# Mutating a minibinder against a TfoX C-terminal domain-containing protein

Target sequence: MGCPACGLEHGLPEADIPLADVPNLGKVSAGWLQQVGLRTFADLQAMGSVRAWLLIEALGIKPSLNLLYAMEGALHGSHWLEVKRQRKTELLTQLEASREQGLI

Starting binder: SPEDRRAKRRFKRRLLRFYRAVSPGLTRRERRELRRVLGIFLSAFSARQARIIGRAFARFAAVNFRRRFPNLTRRQVRRAIRLARRLARAVQ

The two are predicted to dock like this:
């Protein structure tokens, strides 16, 4: 899917497509993202996978870490299993840092 | 950057005002939960992302507040939603 030879970001969705149409995301998770104000791929790009995952958790939902990998994969043109294999520790560290921010 | 830090401080002050307005109607457990959720929005905030984060916050309040904070009356929930929408407009 990705093609370094042509210089294009193969496999990345167009910015305006609805999240339900983004590869690696299901309709249930797209619905959750819509509940926190994200409608399109561009919205997810701006928010980032870690922050989006935490906002879904703030809804009272227990999203799986596979959703985190799926969103990150969608953002970078990678399959979620590759993200899990290669970037799990990095992403979990980012989750922990974000949880520690706190309002007070 | 200094610009991002200033914008984040302003957003934090707005979230604190929101918290103070809503928290009297909450239980201790609900206040802890609200602080946690507001912290997530704060951690996500930057000047570049202000419009999206503000929109996400208003949507969260409109869609989730009654379910997540059931001790609030319907009137208190409507007020919280109005305050969240005002906050969202202010950060744009």
């Amino acid at each position: 899917m990705g093609c370094p030879a042509c210089g294009l970001e193969h496999g990345l969705p167009e910015a305006d497509i609805p999240l339900a149409d983004v590869p690696n995301l299901g309709k249930v998770s797209a619905g959750w993202l819509q509940q926190v104000g994200l409608r399109t791929f561009a919205d997810l790009q701006a928010m980032g996978s870690v922050r989006a995952w935490l906002l879904i958790e703030a809804l009272g939902i227990k999203p799986s870490l596979n959703l985190l990998y799926a969103m990150e994969g969608a953002l970078h043109g990678s399959h979620w299993l590759e993200v899990k294999r290669q970037r799990k520790t990095e992403l979990l560290t980012q989750l922990e840092a974000s949880r520690e921010q706190g309002l007070i | 950057s200094p610009e991002d830090r200033r914008a984040k401080r302003r957003f934090k002050r707005r979230l604190l005002r929101f918290y103070r307005a809503v928290s009297p109607g909450l239980t201790r457990r609900e206040r802890r939960e609200l602080r946690r959720v507001l912290g997530i929005f704060l951690s996500a905030f930057s000047a570049r992302q202000a419009r999206i984060i503000g929109r996400a916050f208003a949507r969260f309040a409109a869609v989730n507040f009654r379910r997540r904070f059931p001790n609030l009356t319907r009137r208190q929930v409507r007020r919280a939603i109005r305050l969240a929408r005002r906050l969202a407009r202010a950060v744009q």

The target is a TfoX C-terminal domain-containing protein from unclassified Betaproteobacteria. Its site includes nonpolar Val36, Met47, Leu55, Ala58 and Leu59 and charged Asp43 and Arg51, all on helices, plus a tail ending in Leu103 and Ile104. The binder is a helical protein of 92 residues.

All structures and binding effects described here are computed predictions rather than measurements. Each mutant is made from the running best, initially the starting binder, and its mutations are kept only where stated.

## Serine in place of Leu42

Problem: Binder Leu42, on helix 2, grazes target Gln101, Gly102 and Leu103. What does a small, polar serine do here?

Solution: The mutation is predicted to be harmless. Ser42 still brushes target Leu103, and the leucine's light contacts probably contribute little.

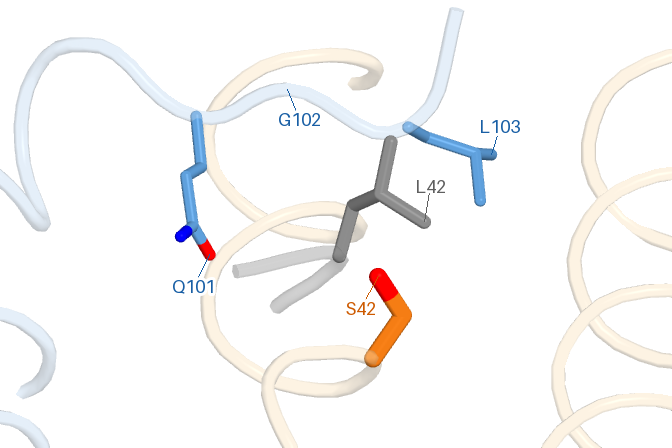
Serine (orange) in place of binder Leu42 (gray), with target Gln101, Gly102 and Leu103 (blue). Throughout, dashed lines are the polar contacts of just the one model drawn; the text counts only contacts that most of the models share.

## Glutamine in place of Phe41

Problem: Binder Phe41, on helix 2, rests against target Leu55. Can glutamine stand in?

Solution: Predicted affinity decreases sharply. No reliable bound structure emerges, so the new contacts are unknown. A polar amide is probably a poor substitute for a ring covering nonpolar surface.

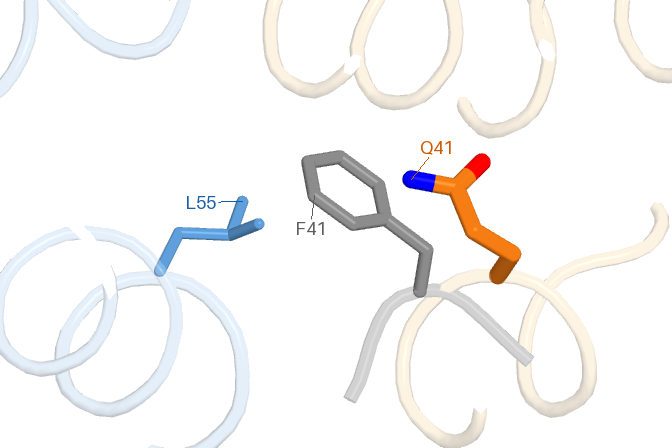
Glutamine in place of binder Phe41, with target Leu55.

## Methionine in place of Ile40

Problem: Binder Ile40, on helix 2, lies against target Leu54 and Leu55. How does unbranched methionine compare?

Solution: Predicted affinity is about the same. Met40 reaches target Glu57 and Ala58 instead. Binder Ala44 gains contact with target Leu55, while binder Arg55 loses its salt bridge to target Asp43, so gains and losses may cancel.

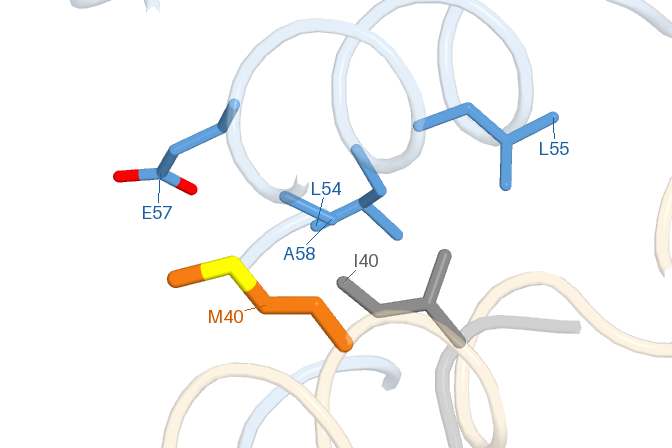
Methionine in place of binder Ile40, with target Leu54, Leu55, Glu57 and Ala58.

## Isoleucine in place of Leu38

Problem: Binder Leu38, on helix 2, sits against target Leu103. Does switching to its isomer matter?

Solution: The switch is predicted to impair binding. Ile38 only skims target Ile104, and binder Tyr19 also leaves target Leu103. Branching nearer the backbone may spoil the fit to the tail.

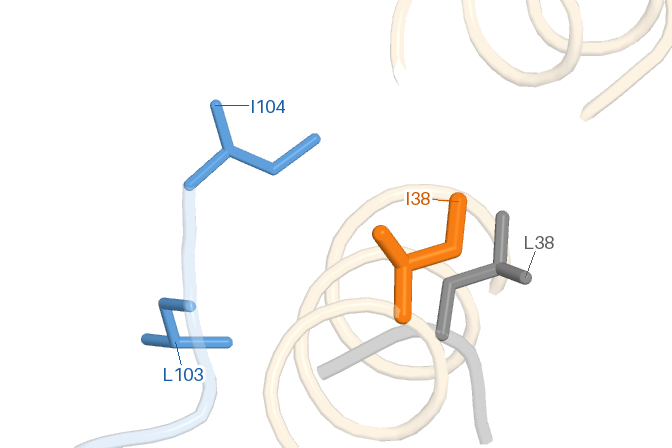
Isoleucine in place of binder Leu38, with target Leu103 and Ile104.

## Serine in place of Val63

Problem: Binder Val63, on helix 3, contacts target Gln35. What follows when it becomes serine?

Solution: The mutant performs about equally in silico. Ser63 makes no lasting target contact, suggesting that the valine's contact is dispensable.

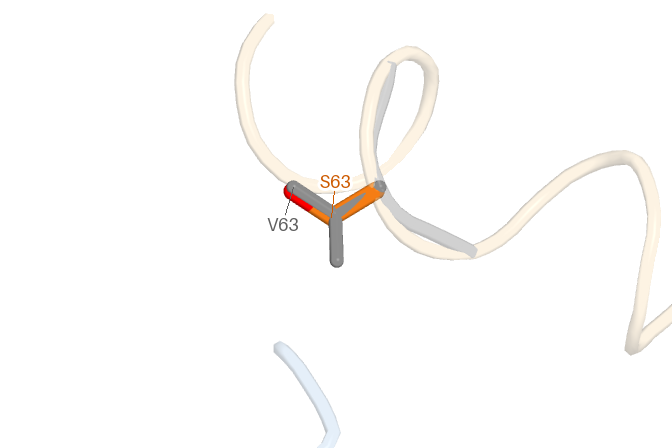
Serine in place of binder Val63, with the old binder overlaid on the new pose and no target residue near enough to draw.

## Tyrosine in place of Leu15

Problem: Binder Leu15, on helix 1, meets target Leu103. How does a larger, aromatic tyrosine fare?

Solution: It is disfavored by the calculation. Tyr15 contacts target Ile104 instead, while binder Leu16 and Tyr19 lose contacts with the tail. The ring probably disturbs this nonpolar cluster.

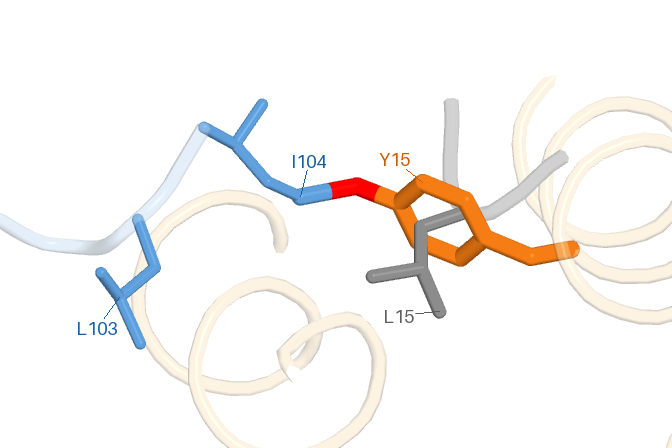
Tyrosine in place of binder Leu15, with target Leu103 and Ile104.

## Phenylalanine in place of Ile40

Problem: What if binder Ile40, against target Leu54 and Leu55, becomes phenylalanine?

Solution: The mutant underperforms in silico. The binder shifts, Phe40 meets target Arg51, Leu55 and Leu103, and binder Leu16 and Tyr19 lose tail contacts. A rigid ring seems harder to accommodate than flexible methionine.

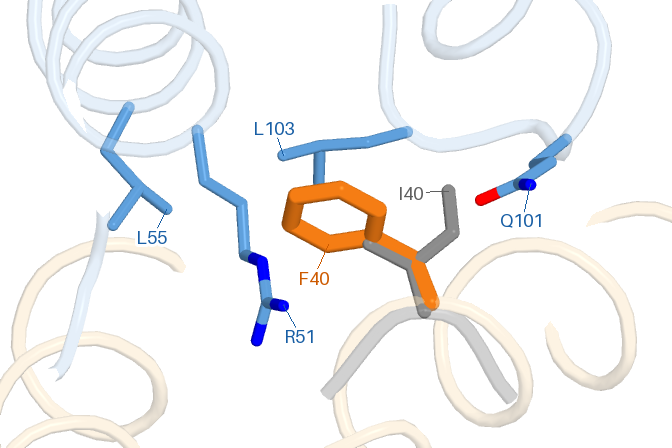
Phenylalanine in place of binder Ile40, with the old binder overlaid on the new pose beside target Arg51, Leu55, Gln101 and Leu103.

## Tryptophan in place of Leu38, valine in place of Ile52

Problem: Binder Leu38 contacts target Leu103, while binder Ile52, on helix 3, grazes target Leu38, Asp43, Ala46 and Met47. What comes of enlarging the first to tryptophan and trimming the second to valine?

Solution: The pair is predicted to be harmful. Trp38 stays on target Leu103 and Val52 meets target Asp43 and Met47, but binder Leu16 loses target Ile104. Crowding at the tail is possible, though this mutant cannot separate the two effects.

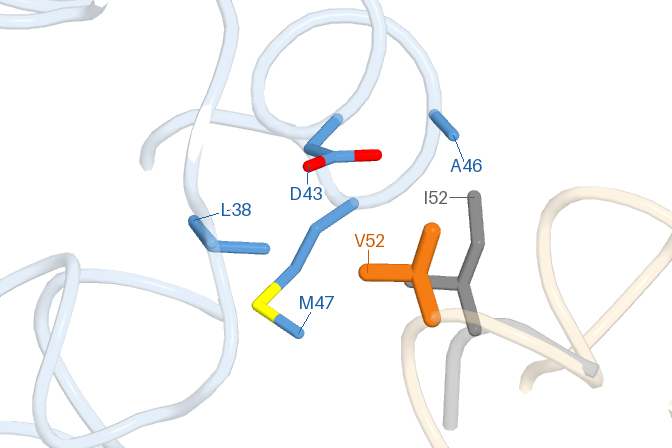
Valine in place of binder Ile52, with target Leu38, Asp43, Ala46 and Met47.

## Arginine in place of Ser46

Problem: Binder Ser46, in the loop after helix 2, has no stable target contact. What does a long, positive arginine do?

Solution: Predicted affinity increases, and this mutant becomes the running best. Arg46 lies against target Arg51 despite their like charges. Binder Ile40, Ala44 and Gln49 gain contacts with target Ala58, Leu55 and Met47, respectively. Other contacts lapse, but the new packing may outweigh both those losses and the repulsion.

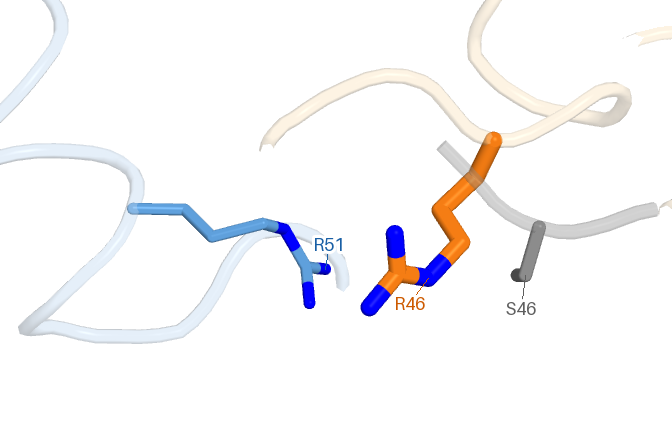
Arginine in place of binder Ser46, with target Arg51.

## Valine in place of Ile52

Problem: Binder Ile52 now rests on target Gly37 and Leu38. What does valine do on its own?

Solution: It is predicted to impair binding. Val52 keeps target Gly37 but loses target Leu38, so isoleucine's extra carbon probably supplies useful reach.

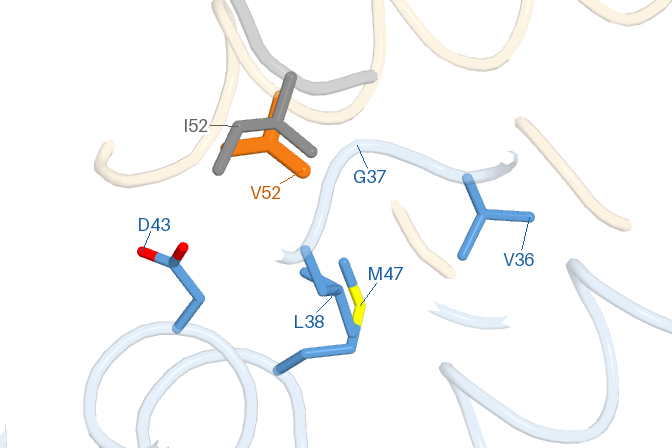
Valine in place of binder Ile52, with target Val36, Gly37, Leu38, Asp43 and Met47.

## Phenylalanine in place of Gly39

Problem: Binder Gly39, on helix 2, lightly touches target Gln101, Gly102 and Leu103. What happens with phenylalanine there?

Solution: Predicted affinity decreases. Phe39 presses against those same residues, but binder Arg46 loses its packing with target Arg51, and binder Gln49 with target Ala46 and Met47. Bulk at the tail may pry the binder's loop away.

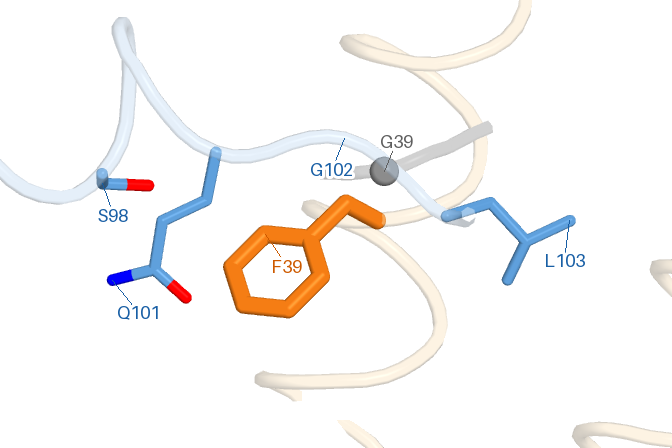
Phenylalanine in place of binder Gly39, with target Ser98, Gln101, Gly102 and Leu103.

## Glutamine in place of Asn64

Problem: Binder Asn64, on helix 3, touches target Leu59 and hydrogen-bonds to its backbone. Does glutamine's extra methylene matter?

Solution: The mutation is predicted to be helpful and joins the running best. Gln64 keeps the same contacts, so these alone do not explain the gain. Its length may let the binder settle differently, as binder Arg35, Ser43 and Gln49 gain backbone-mediated hydrogen bonds with target Leu103, Arg51 and Asp43, respectively.

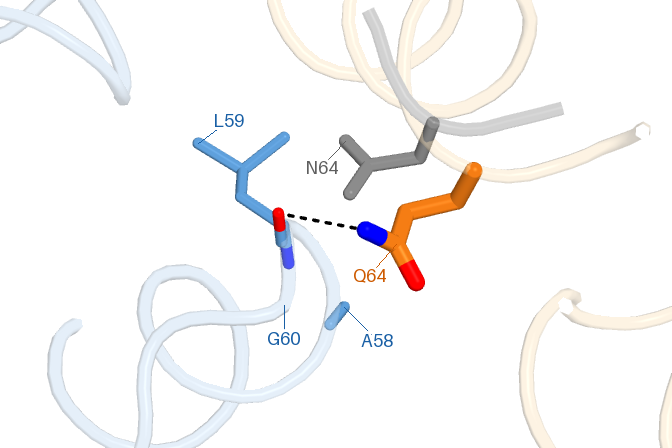
Glutamine in place of binder Asn64, with target Ala58, Leu59 and Gly60.

## Valine in place of Arg35, serine in place of Ala56

Problem: Binder Arg35, on helix 2, lies along target Ile104 and shares a backbone hydrogen bond with target Leu103. Binder Ala56, on helix 3, skims target Val36 and Leu59. How do valine and serine, respectively, compare?

Solution: Together they underperform in silico. Val35 only grazes the tail, while Ser56 contacts target Val36 and hydrogen-bonds to its backbone. The looser hold on the tail may be responsible, but neither mutation is tested alone.

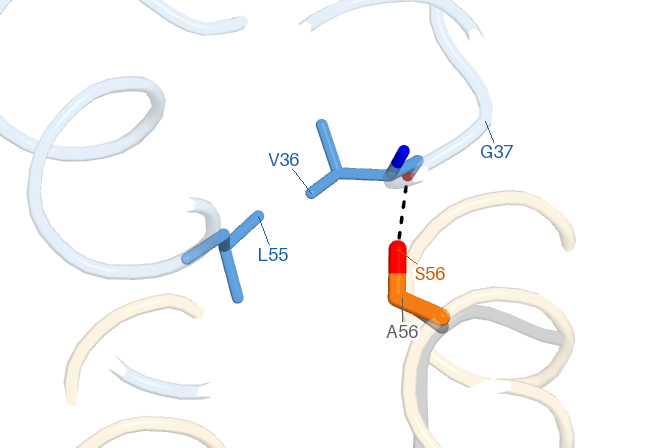
Serine in place of binder Ala56, with target Val36, Gly37 and Leu55.

## Glycine in place of Pro24

Problem: Binder Pro24 sits in a loop with no persistent target contact. Does flexible glycine change anything?

Solution: Predicted binding is essentially unchanged. Gly24 also has no regular partner on the target, which probably explains the indifference.

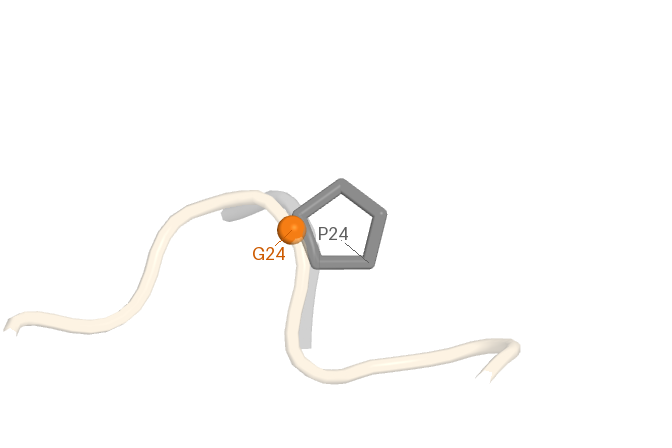
Glycine in place of binder Pro24, with no target residue near enough to draw.

## Phenylalanine in place of Ile53

Problem: Binder Ile53, on helix 3, just reaches target Met47 and Leu55. What does the larger phenylalanine do?

Solution: The calculation disfavors it. Phe53 contacts both more fully, but binder Arg35 and Ser43 lose their backbone hydrogen bonds to the target, and binder Ala44 leaves target Leu55. Closer local packing apparently costs fit elsewhere.

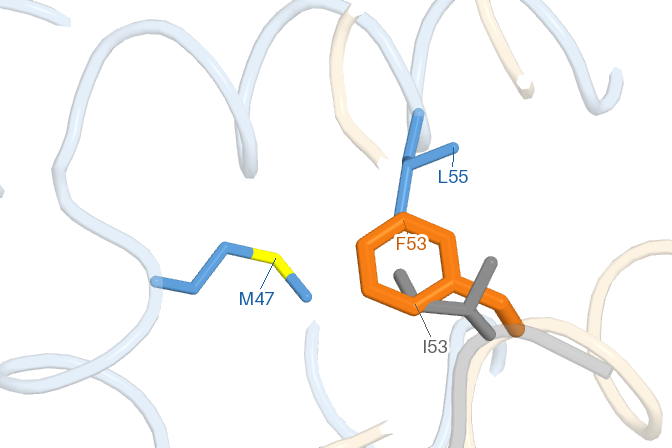
Phenylalanine in place of binder Ile53, with target Met47 and Leu55.

## Glutamate in place of Arg36, aspartate in place of Arg46

Problem: Binder Arg36, on helix 2, is near target Arg99, and binder Arg46 is near target Arg51. What happens when glutamate and aspartate reverse these binder charges?

Solution: The pair is predicted to be very harmful. Neither forms a salt bridge: Glu36 merely brushes target Arg99 and Gln101, and Asp46 has no lasting contact. The shorter acids may lack arginine's reach and packing surface, although their separate effects are unknown.

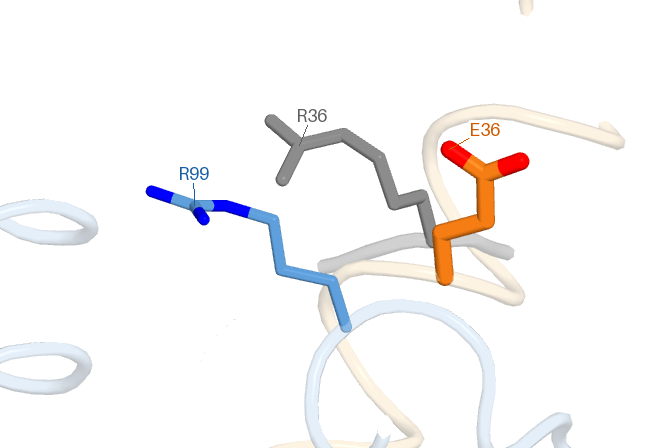
Glutamate in place of binder Arg36, with target Arg99.

## Phenylalanine in place of Gln64, glutamate in place of Gln76

Problem: Binder Gln64 touches target Leu59 and hydrogen-bonds to its backbone, while binder Gln76, on helix 4, has no stable target contact. What do phenylalanine and glutamate, respectively, bring?

Solution: The pair is predicted to improve binding and enters the running best. Phe64 gives up the hydrogen bond but covers target Ala58 and Leu59, and Glu76 remains unengaged. The binder shifts, bringing its Ile40 onto target Arg51 and Leu55 and its Phe41 onto target Met47. Nonpolar packing is a plausible cause, but neither mutation can be credited alone.

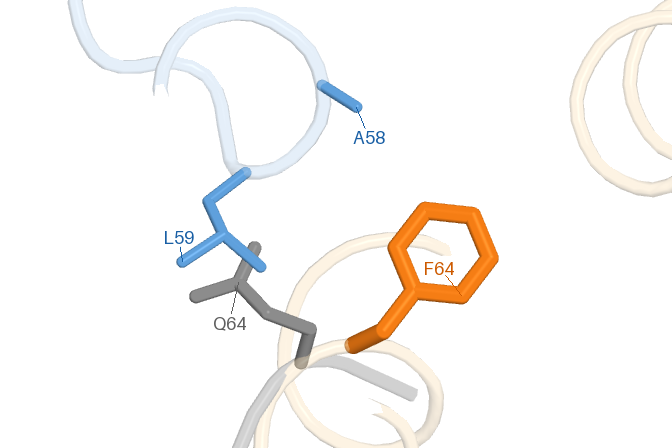
Phenylalanine in place of binder Gln64, with the old binder overlaid on the new pose beside target Ala58 and Leu59.

## Tyrosine in place of Arg36

Problem: Binder Arg36 now leans on target Arg99. How does uncharged tyrosine compare?

Solution: It is predicted to be harmless, with no clear gain. Tyr36 meets target Leu103, and nearby tail contacts rearrange, suggesting that a positive charge is not essential here.

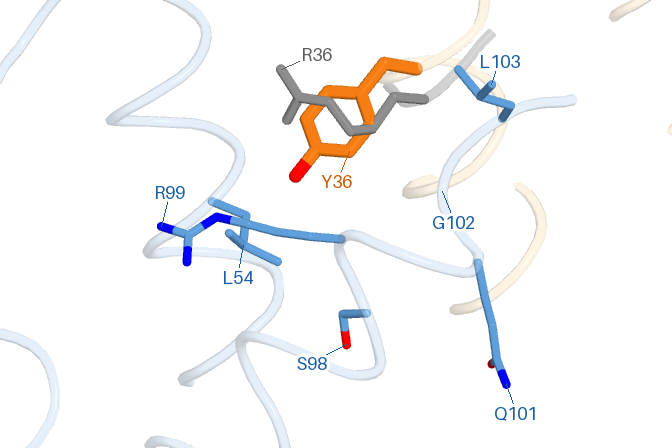
Tyrosine in place of binder Arg36, with target Leu54, Ser98, Arg99, Gln101, Gly102 and Leu103.

## The final design and what the target wants

The best design overall: SPEDRRAKRRFKRRLLRFYRAVSPGLTRRERRELRRVLGIFLSAFRARQARIIGRAFARFAAVFFRRRFPNLTRREVRRAIRLARRLARAVQ

It carries arginine in place of Ser46, phenylalanine in place of Asn64 (by way of glutamine) and glutamate in place of Gln76. It far outperforms the starting binder in silico, and its interface is predicted with confidence.

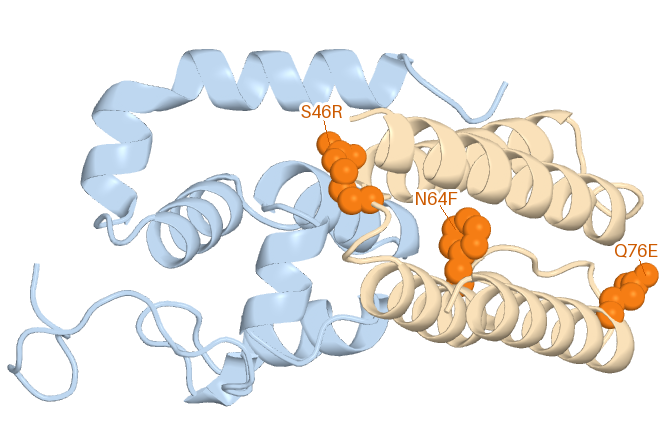
The final complex, with the target pale blue, the binder pale orange and side chains that differ from the start as orange spheres.

The predictions favor a binder that holds both the target's tail and its nonpolar helical surface. At the tail, binder Leu15, Leu16 and Leu38 gather around target Leu103, while binder Arg35 adds a backbone hydrogen bond and lies along target Ile104. On the helices, nonpolar binder Ile40, Phe41, Phe60 and Phe64 cover target Met47, Leu55, Ala58 and Leu59, with the ring at 41 appearing especially important. The calculation also prefers isoleucine to valine at binder position 52, and arginine to serine at 46, even beside target Arg51. Binder Arg55 forms a modelled salt bridge with target Asp43, though no mutation probes it directly.

The predictions most strongly disfavor polar glutamine at binder position 41 and acids at 36 and 46 together. They also argue against isoleucine at 38 and the aromatic rings tried at 15, 39, 40 and 53, each of which makes new local contacts while others are lost elsewhere.